# Nanobody design against an alphaproteobacterial DUF86 domain-containing protein

The site on this DUF86 domain-containing protein from Alphaproteobacteria posed a problem of mixed chemistry. Its hydrophobic side chains, on helices and an adjoining loop, lay among acidic and basic ones, so a binder had to cover the nonpolar surface without burying charges that lacked a partner. All structures and binding outcomes here were predicted in silico, not measured.

Target sequence: MLSRTAHNALIDIRFNIALIEDFVWGFDFETFERELKTVYATTRALEIISEASRRLPDELKARHPGLLWKQMQSAGNRYRHNDDGVEASLIWRTAHDSLPPLMAVVEAELAAADLEGRQESTDP

Starting nanobody (VHH): DVQLVESGGGLVQPGGSLRLSCAASESYYIYFMMAWYRQGPGEQRELVAVIKTLGGTEYADSVKGRFTISRDNAKNMVYLLMSNLRPEDTAVYYCNRAGKEPWGQGTQVTVSS

Predicted starting complex, target first:
């Protein structure tokens, strides 16, 4: 059972992963790291994902132990500082290696929540 | 599971036009990045056009200026308008979420005089 806060956090994560997919489309790493506008946009979307992941309940996170929840939540501080020390390679690897398994979890949890809502609203 | 259904293909003469349509069984599916791919006889599937979540579009060089990808979120449809068709455009056309499963059955486009 998902709270309204957790449901909204999943929606935010899903949308921002989709934005990052848009932003990195057509790049390889060398072209990505030279396109600062794209690096900054991807970084901001990752910050939003990190913030939203902190709003997810521990019960949800325990269902998905294959994800590195603590690392995801703590990385957001670097992303939020707009610090020149944030490497484009970290942003690129996160977008390509970490976000696909996160999206799968988010979509599964949203699908389960939507099914529960349909059953409550439509069935006696 | 999401199902994708392509339609609108057919036999057309060189220089002709067709509009392909793509429907997804779940309405939210098509508002993410969507693409059209095509596969000619004995060939690998190739990317033709992309419409991004925020609406930007990109095209393979071979179809630029002739094909237009679009989306109607209210109708839950993605389209490919093909103009000035050439014999080399003959293929099965698929809509898809950026190369991810699932794939539909596709729709055949044949350009022949």
């Amino acid at each position: 059972m998902l709270s309204r806060t957790a449901h909204n956090a999943l929606i935010d994560i899903r949308f921002n992963i989709a934005l990052i997919e848009d932003f990195v489309w057509g790049f390889d790493f060398e072209t990505f790291e030279r396109e600062l506008k794209t690096v900054y946009a991807t970084t901001r979307a990752l910050e939003i994902i990190s913030e939203a992941s902190r709003r997810l309940p521990d019960e949800l996170k325990a269902r998905h132990p294959g994800l590195l929840w603590k690392q995801m939540q703590s990385a957001g501080n670097r992303y939020r500082h707009n610090d020149d020390g944030v490497e484009a390679s970290l942003i690129w690897r996160t977008a390509h290696d970490s976000l696909p398994p996160l999206m799968a979890v988010v979509e599964a949890e949203l699908a389960a929540a939507d099914l529960e809502g349909r059953q409550e609203s439509t069935d006696p | 599971d999401v199902q994708l259904v392509e339609s609108g293909g057919g036999l057309v003469q060189p220089g002709g036009s067709l509009r392909l349509s793509c429907a997804a069984s779940e309405s939210y599916y098509i508002y993410f990045m969507m693409a059209w791919y095509r596969q000619g006889p004995g060939e690998q599937r190739e990317l033709v056009a992309v419409i991004k979540t925020l609406g930007g579009t990109e095209y393979a060089d071979s179809v630029k200026g002739r094909f237009t990808i679009s989306r109607d979120n209210a109708k839950n449809m993605v389209y490919l308008l093909m103009s000035n068709l050439r014999p080399e455009d003959t293929a099965v056309y698929y809509c898809n979420r950026a190369g991810k499963e699932p794939w539909g059955q596709g729709t055949q486009v044949t350009v022949s005089s």

Numbering is sequential along each chain and follows no antibody scheme. Each trial was made from, and compared with, the best design so far, called the parent sequence.

In the starting model, binder M33, L47, V50, K52 and E58 surrounded target W25, while binder T53 and L54 hydrogen-bonded through their backbone to target D22. Binder F32 lay against target R14 and A18. In CDR3, R97 and K100 formed salt bridges with target E107 and E21, respectively.

## CDR2 at target D22 and W25

Trial 1 combined V50->S and T53->I, and predicted affinity was far lower. In the parent sequence, V50 rested on target W25, and T53 hydrogen-bonded to target D22 through both side chain and backbone. The variant could not be placed reliably, perhaps because serine offered the indole less nonpolar surface and isoleucine had no hydroxyl for the carboxylate.

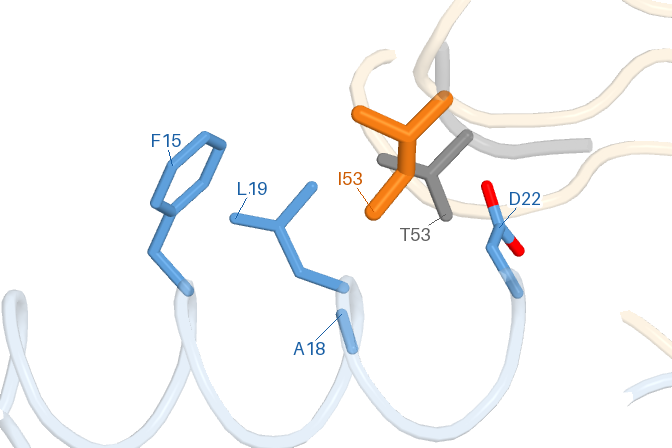
Binder T53->I beside target F15, A18, L19 and D22, with the old side chain gray, the new one orange and target residues blue. These views use one predicted model apiece and draw its polar contacts as dashes; the description keeps to bonds found in a majority of the models.

In trial 2, V50->M, K52->F and R97->D made predicted binding much weaker, with no dependable pose. V50 and K52 had touched target W25, and K52 also lay against target D22. Aspartate at 97 would face target E107 with a like charge where there had been a salt bridge, a plausible but unisolated cause.

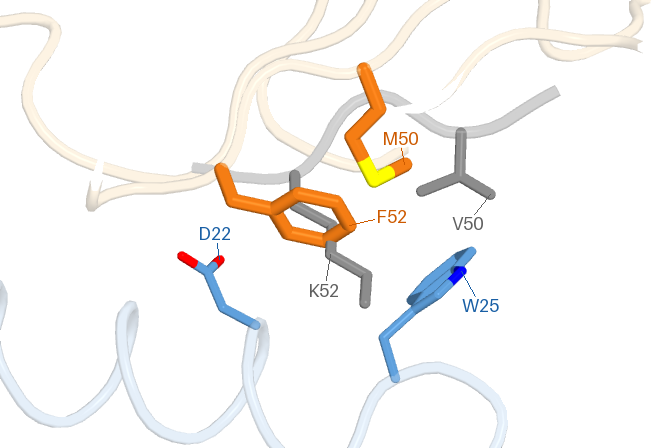
Binder K52->F and V50->M with target D22 and W25.

## CDR1 near target R14

Trial 3 introduced Y28->R and Y31->D, and predicted affinity increased. Y28 had only grazed target R14, Y31 had no persistent partner, and neither new side chain held a steady contact. The contacts therefore did not explain the gain. Both substitutions entered the parent sequence.

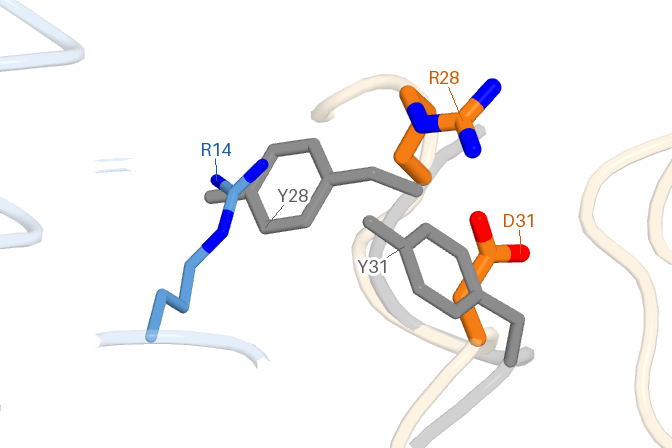
Binder Y28->R and Y31->D with target R14.

## The target surface from F15 to W25

With K52->R, T53->Y and R97->H, trial 4 underperformed heavily in silico. The original residues had lain against target D22 and W25, covered target A18, and paired with target E107, respectively. No reliable pose emerged. Bulkier CDR2 side chains may have crowded the helix, and a mostly neutral histidine would replace arginine poorly in a salt bridge.

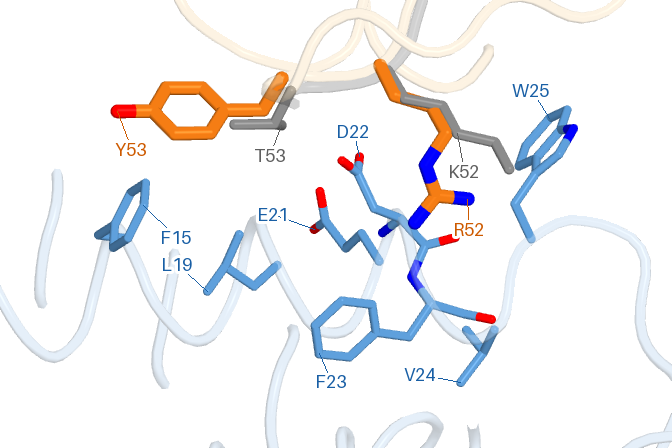
Binder T53->Y and K52->R, laid onto the earlier design's pose, near target F15, L19, D22 and W25.

Trial 5 made F32->I, V50->I and L54->V, and predicted binding was stronger. I32 kept the contact with target A18 but left target R14, I50 stayed on target W25, and V54 reached target F15 as well as L19. Binder R28 now lay against target R14, made a backbone hydrogen bond with it, and formed a salt bridge with target D114. The smaller residue at 32 may have let CDR1 settle closer. All three substitutions were carried forward.

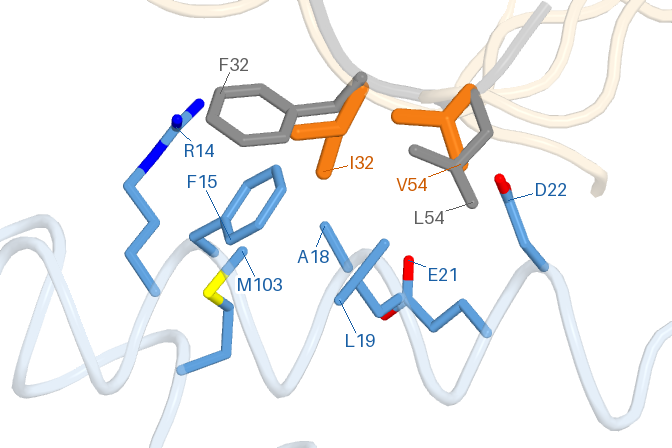
Binder L54->V and F32->I among target residues including R14, F15, A18 and L19.

For S27->H, I50->F and V54->M in trial 6, predicted affinity decreased. H27 lost serine's glancing contact with target D114, while F50 and M54 kept their predecessors' partners. Binder T53 gained a hydrogen bond to target D22, but G55 lost its own, and E58 lost one to target W25. The larger side chains possibly displaced their CDR2 neighbours.

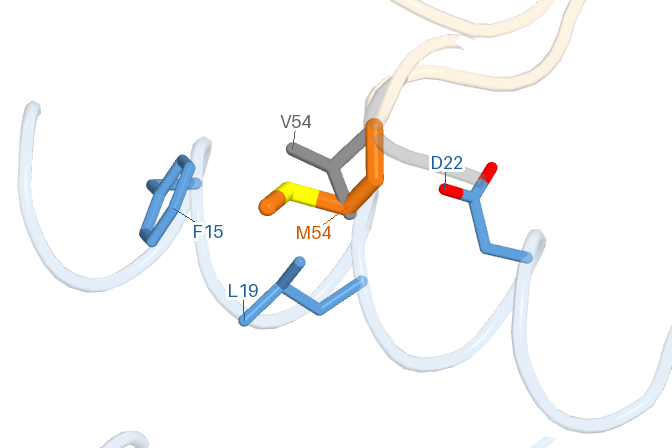
Binder V54->M with target F15, L19 and D22.

Trial 7, with I50->V, T53->F and V54->L, outperformed the parent sequence in silico. T53 had covered only target A18, whereas F53 spread across target F15, A18 and L19 and preserved the backbone hydrogen bond to D22. Positions 50 and 54 returned to their starting residues, with L54 giving up target F15, and G55 lost its bond to target D22. Broader nonpolar coverage by the ring probably outweighed those losses, although it was not tested alone. This variant became the parent sequence.

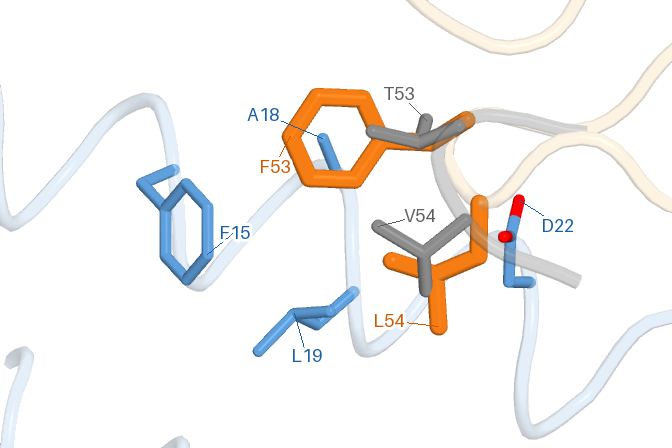
Binder T53->F and V54->L with target F15, A18, L19 and D22.

## CDR3 and the charged rim

In trial 8, Y29->G, D31->N and R97->Y lowered predicted affinity. Position 29 had no steady partner before or after. D31, which by now paired with target R14, and R97, which paired with target E107, both gave way to neutral residues without lasting contacts. Binder R28 moved from target D114 to E107, and binder E26 found target R118, but these new salt bridges apparently did not compensate.

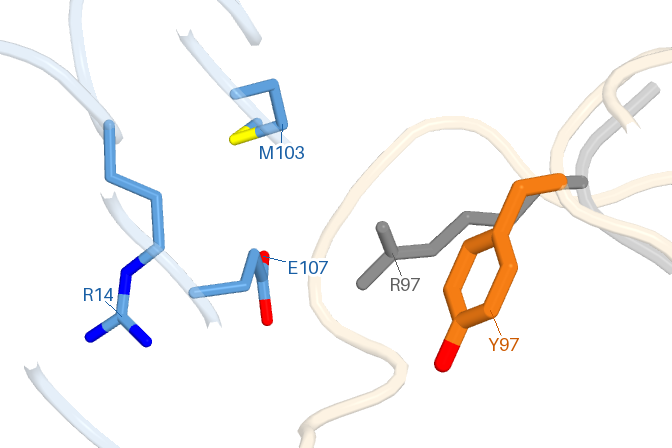
Binder R97->Y with target R14, M103 and E107.

Trial 9 paired L54->Y with A98->F, and predicted binding was far weaker. L54 had rested on target L19 and A98 on target W25, but the variant had no trustworthy pose. A phenyl ring may not have fitted where a methyl group already reached the indole, though the tyrosine could also have contributed.

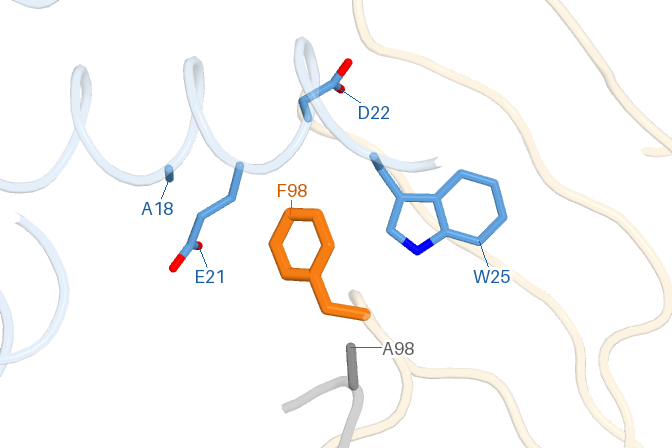
Binder A98->F with target A18, E21, D22 and W25.

After V50->A, F53->W and R97->W in trial 10, predicted affinity decreased sharply, and the binder's placement was uncertain. These substitutions shortened a side chain on target W25, enlarged the ring on target F15, A18 and L19, and removed the charge that had paired with target E107. Any of them could have mattered.

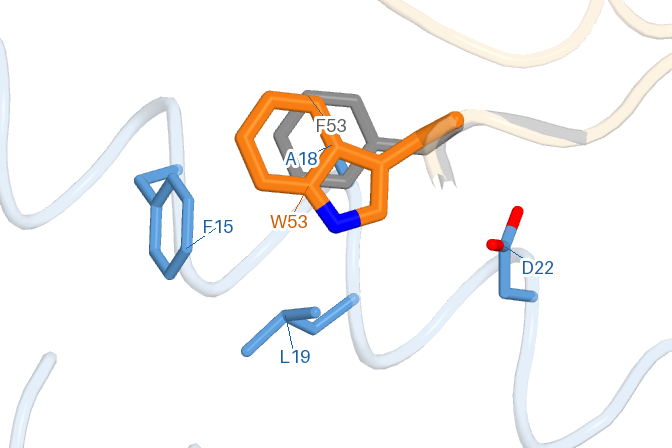
Binder F53->W, laid onto the earlier design's pose, with target F15, A18, L19 and D22.

Trial 11 carried R28->L and D31->N and underperformed in silico. L28 found target A111 but gave up the salt bridge with target D114 and the backbone bond with target R14. N31 did not replace aspartate's pairing with target R14, and binder A98 left target W25. A small hydrophobic contact seemed a poor exchange for complementary charges at this rim.

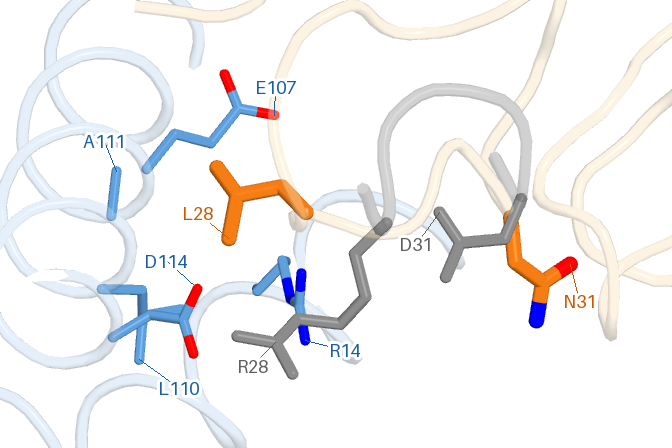
Binder R28->L and D31->N with target R14, E107, L110, A111 and D114.

## Binder position 53 and the surrounding loops

In trial 12, K52->R and F53->Y gave much lower predicted affinity. R52 added a salt bridge and a hydrogen bond with target D22, and binder R97 gained a salt bridge with target E21. However, the pose shifted: Y53 left target A18 for D22, L54 lost target L19 and D22, and D31 lost target R14. The added hydroxyl or the larger cation may have pushed the binder out of register, at a cost the new bonds did not repay.

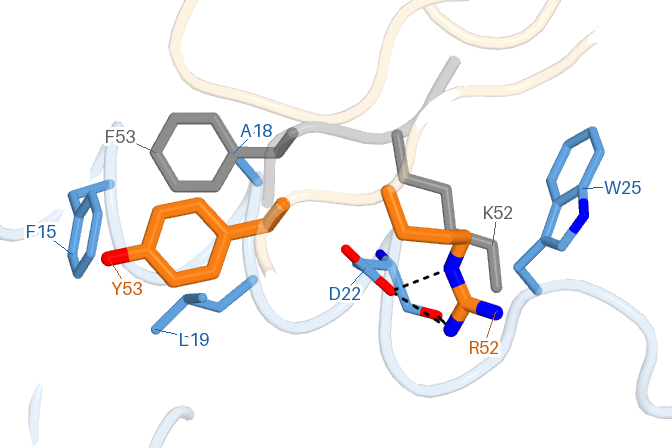
Binder F53->Y and K52->R with target F15, A18, L19, D22 and W25.

Trial 13 brought D31->E, F53->L and E58->P, and predicted binding was weaker. L53 retained all of phenylalanine's partners. E31 only brushed target R14 despite keeping its charge, which suggested that length mattered there too. P58 touched target W25 without a hydrogen bond, binder L47 and A98 came off that indole, and R28 lost its salt bridge with target D114.

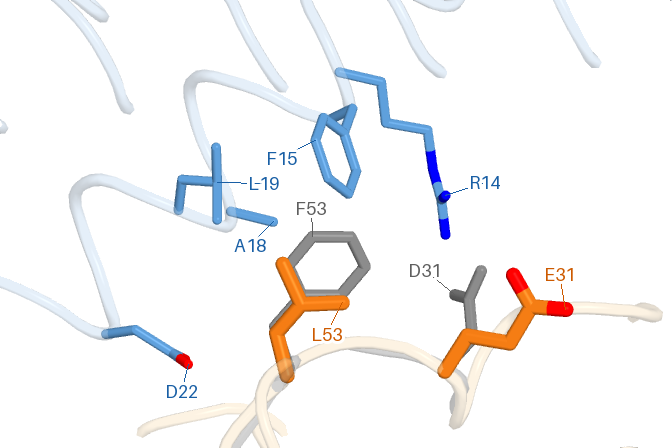
Binder F53->L and D31->E with target R14, F15, A18, L19 and D22.

With S27->G and F53->G in trial 14, predicted affinity decreased greatly. G53 kept the backbone bond to target D22 but lost all packing against target F15, A18 and L19, and A98 left target W25. Since S27 had merely skimmed target R118, the missing ring was the likelier cause, although either glycine could have loosened its loop.

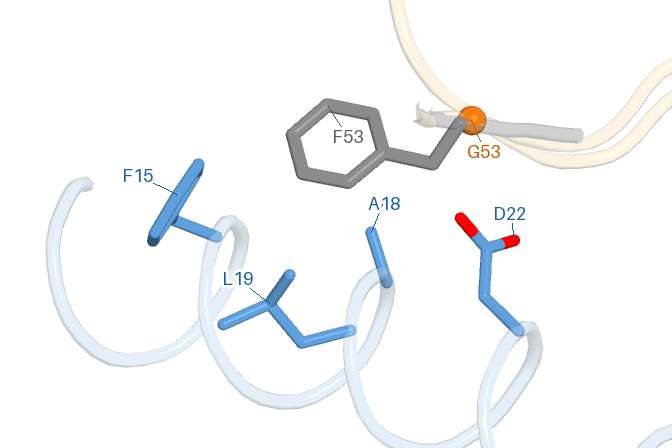
Binder F53->G with target F15, A18, L19 and D22.

Trial 15, with R28->Y, Y29->K and F53->G, underperformed by a wide margin in silico and yielded no credible pose. Y29 had held no steady contact. The variant lacked both the ring that covered the target's hydrophobic patch and the arginine that reached target D114, so it probably lost support in two places.

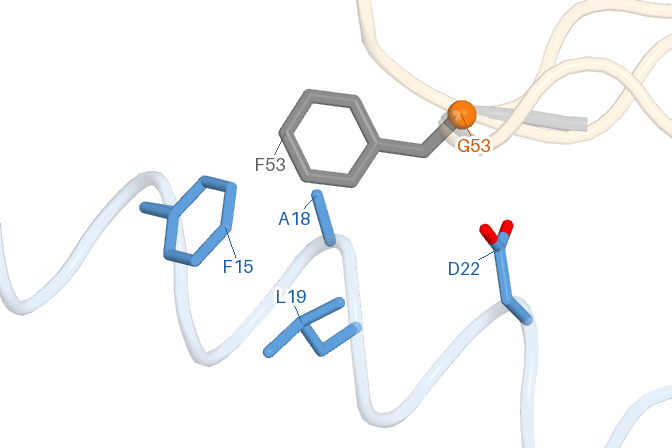
Binder F53->G beside target F15, A18, L19 and D22.

In trial 16, D31->N, F53->I and K100->R left predicted binding much weaker. I53 still touched the patch, but the salt bridges from binder positions 28, 31 and 100 to target D114, R14 and E21 all disappeared, as did I32's contact with target A18. Keeping a positive charge at 100 was not enough to preserve its pairing in this variant.

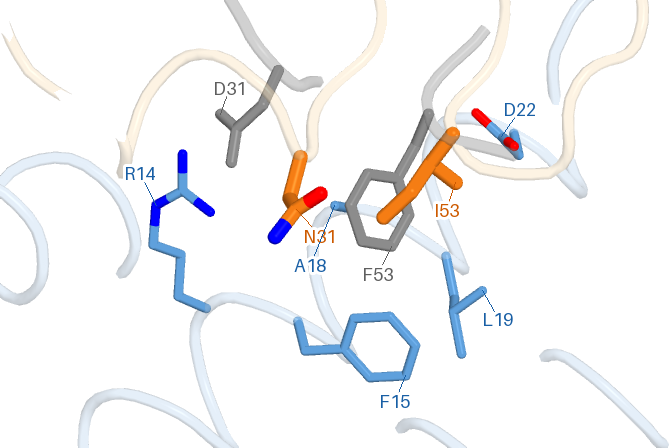
Binder F53->I and D31->N with target R14, F15, A18, L19 and D22.

Trial 17 combined I32->F, M33->P and F53->T, and predicted affinity was far lower, with no settled pose. Two substitutions restored starting residues that had been compatible with a defined interface. Suspicion therefore fell on proline, which replaced a methionine lying against target D22 and W25 and may have distorted the backbone.

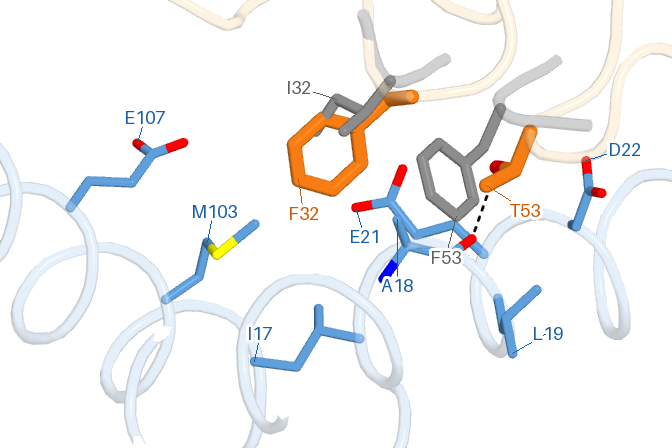
Binder F53->T and I32->F among target residues including A18, L19, D22 and M103.

For I32->T, F53->I and A98->S in trial 18, predicted affinity decreased steeply. I53 again stayed on the patch. T32 traded firm packing on target A18 for several faint contacts, S98 left target W25, and K100 lost its salt bridge with target E21. Hydroxyl groups may have suited these nonpolar contacts poorly, though the branched isoleucine could have shared the blame.

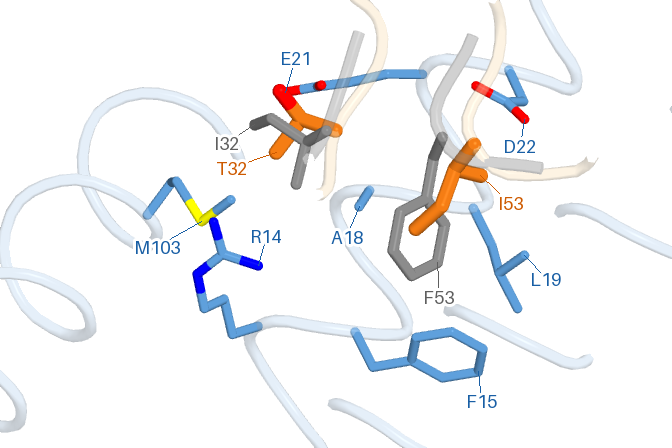
Binder F53->I and I32->T among target residues including R14, F15, A18, L19 and E21.

## The whole interface

The best design was that of trial 7, with far higher predicted affinity than the start and a confidently modelled interface. Its net substitutions were Y28->R, Y31->D, F32->I and T53->F.

Final sequence: DVQLVESGGGLVQPGGSLRLSCAASESRYIDIMMAWYRQGPGEQRELVAVIKFLGGTEYADSVKGRFTISRDNAKNMVYLLMSNLRPEDTAVYYCNRAGKEPWGQGTQVTVSS

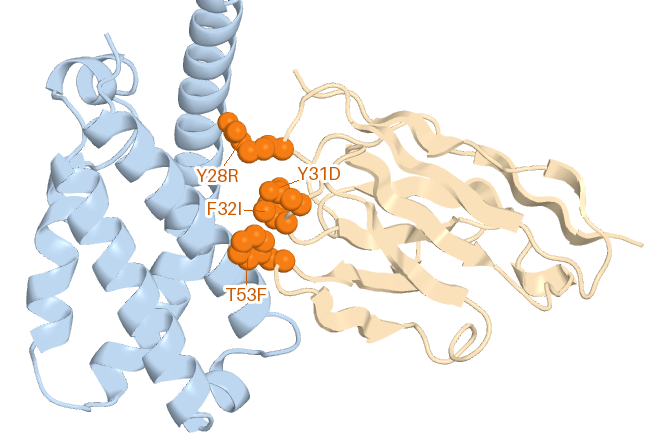
The final complex, with the target pale blue, the binder pale orange and side chains that differ from the start as orange spheres.

Every trial changed several residues, so preferences at single positions remained inferences. At the centre, the predictions favored phenylalanine at binder position 53, covering target F15, A18 and L19, with the backbone of positions 53 and 54 bonded to target D22. They favored modest aliphatic residues nearby: isoleucine at 32, valine or isoleucine at 50, and leucine or valine at 54. Binder M33, L47, V50, K52 and a small A98 enclosed target W25, with E58 supplying a hydrogen bond.

At the rim, they favored complementary charges: binder R28 with target D114, binder D31 with target R14, binder R97 with target E107, and binder K100 with target E21. They disfavored variants that removed or resized these charged side chains, put aromatic rings at binder positions 50, 52, 54 or 98, introduced proline at 33 or 58, or replaced F53 with something smaller, larger or more polar.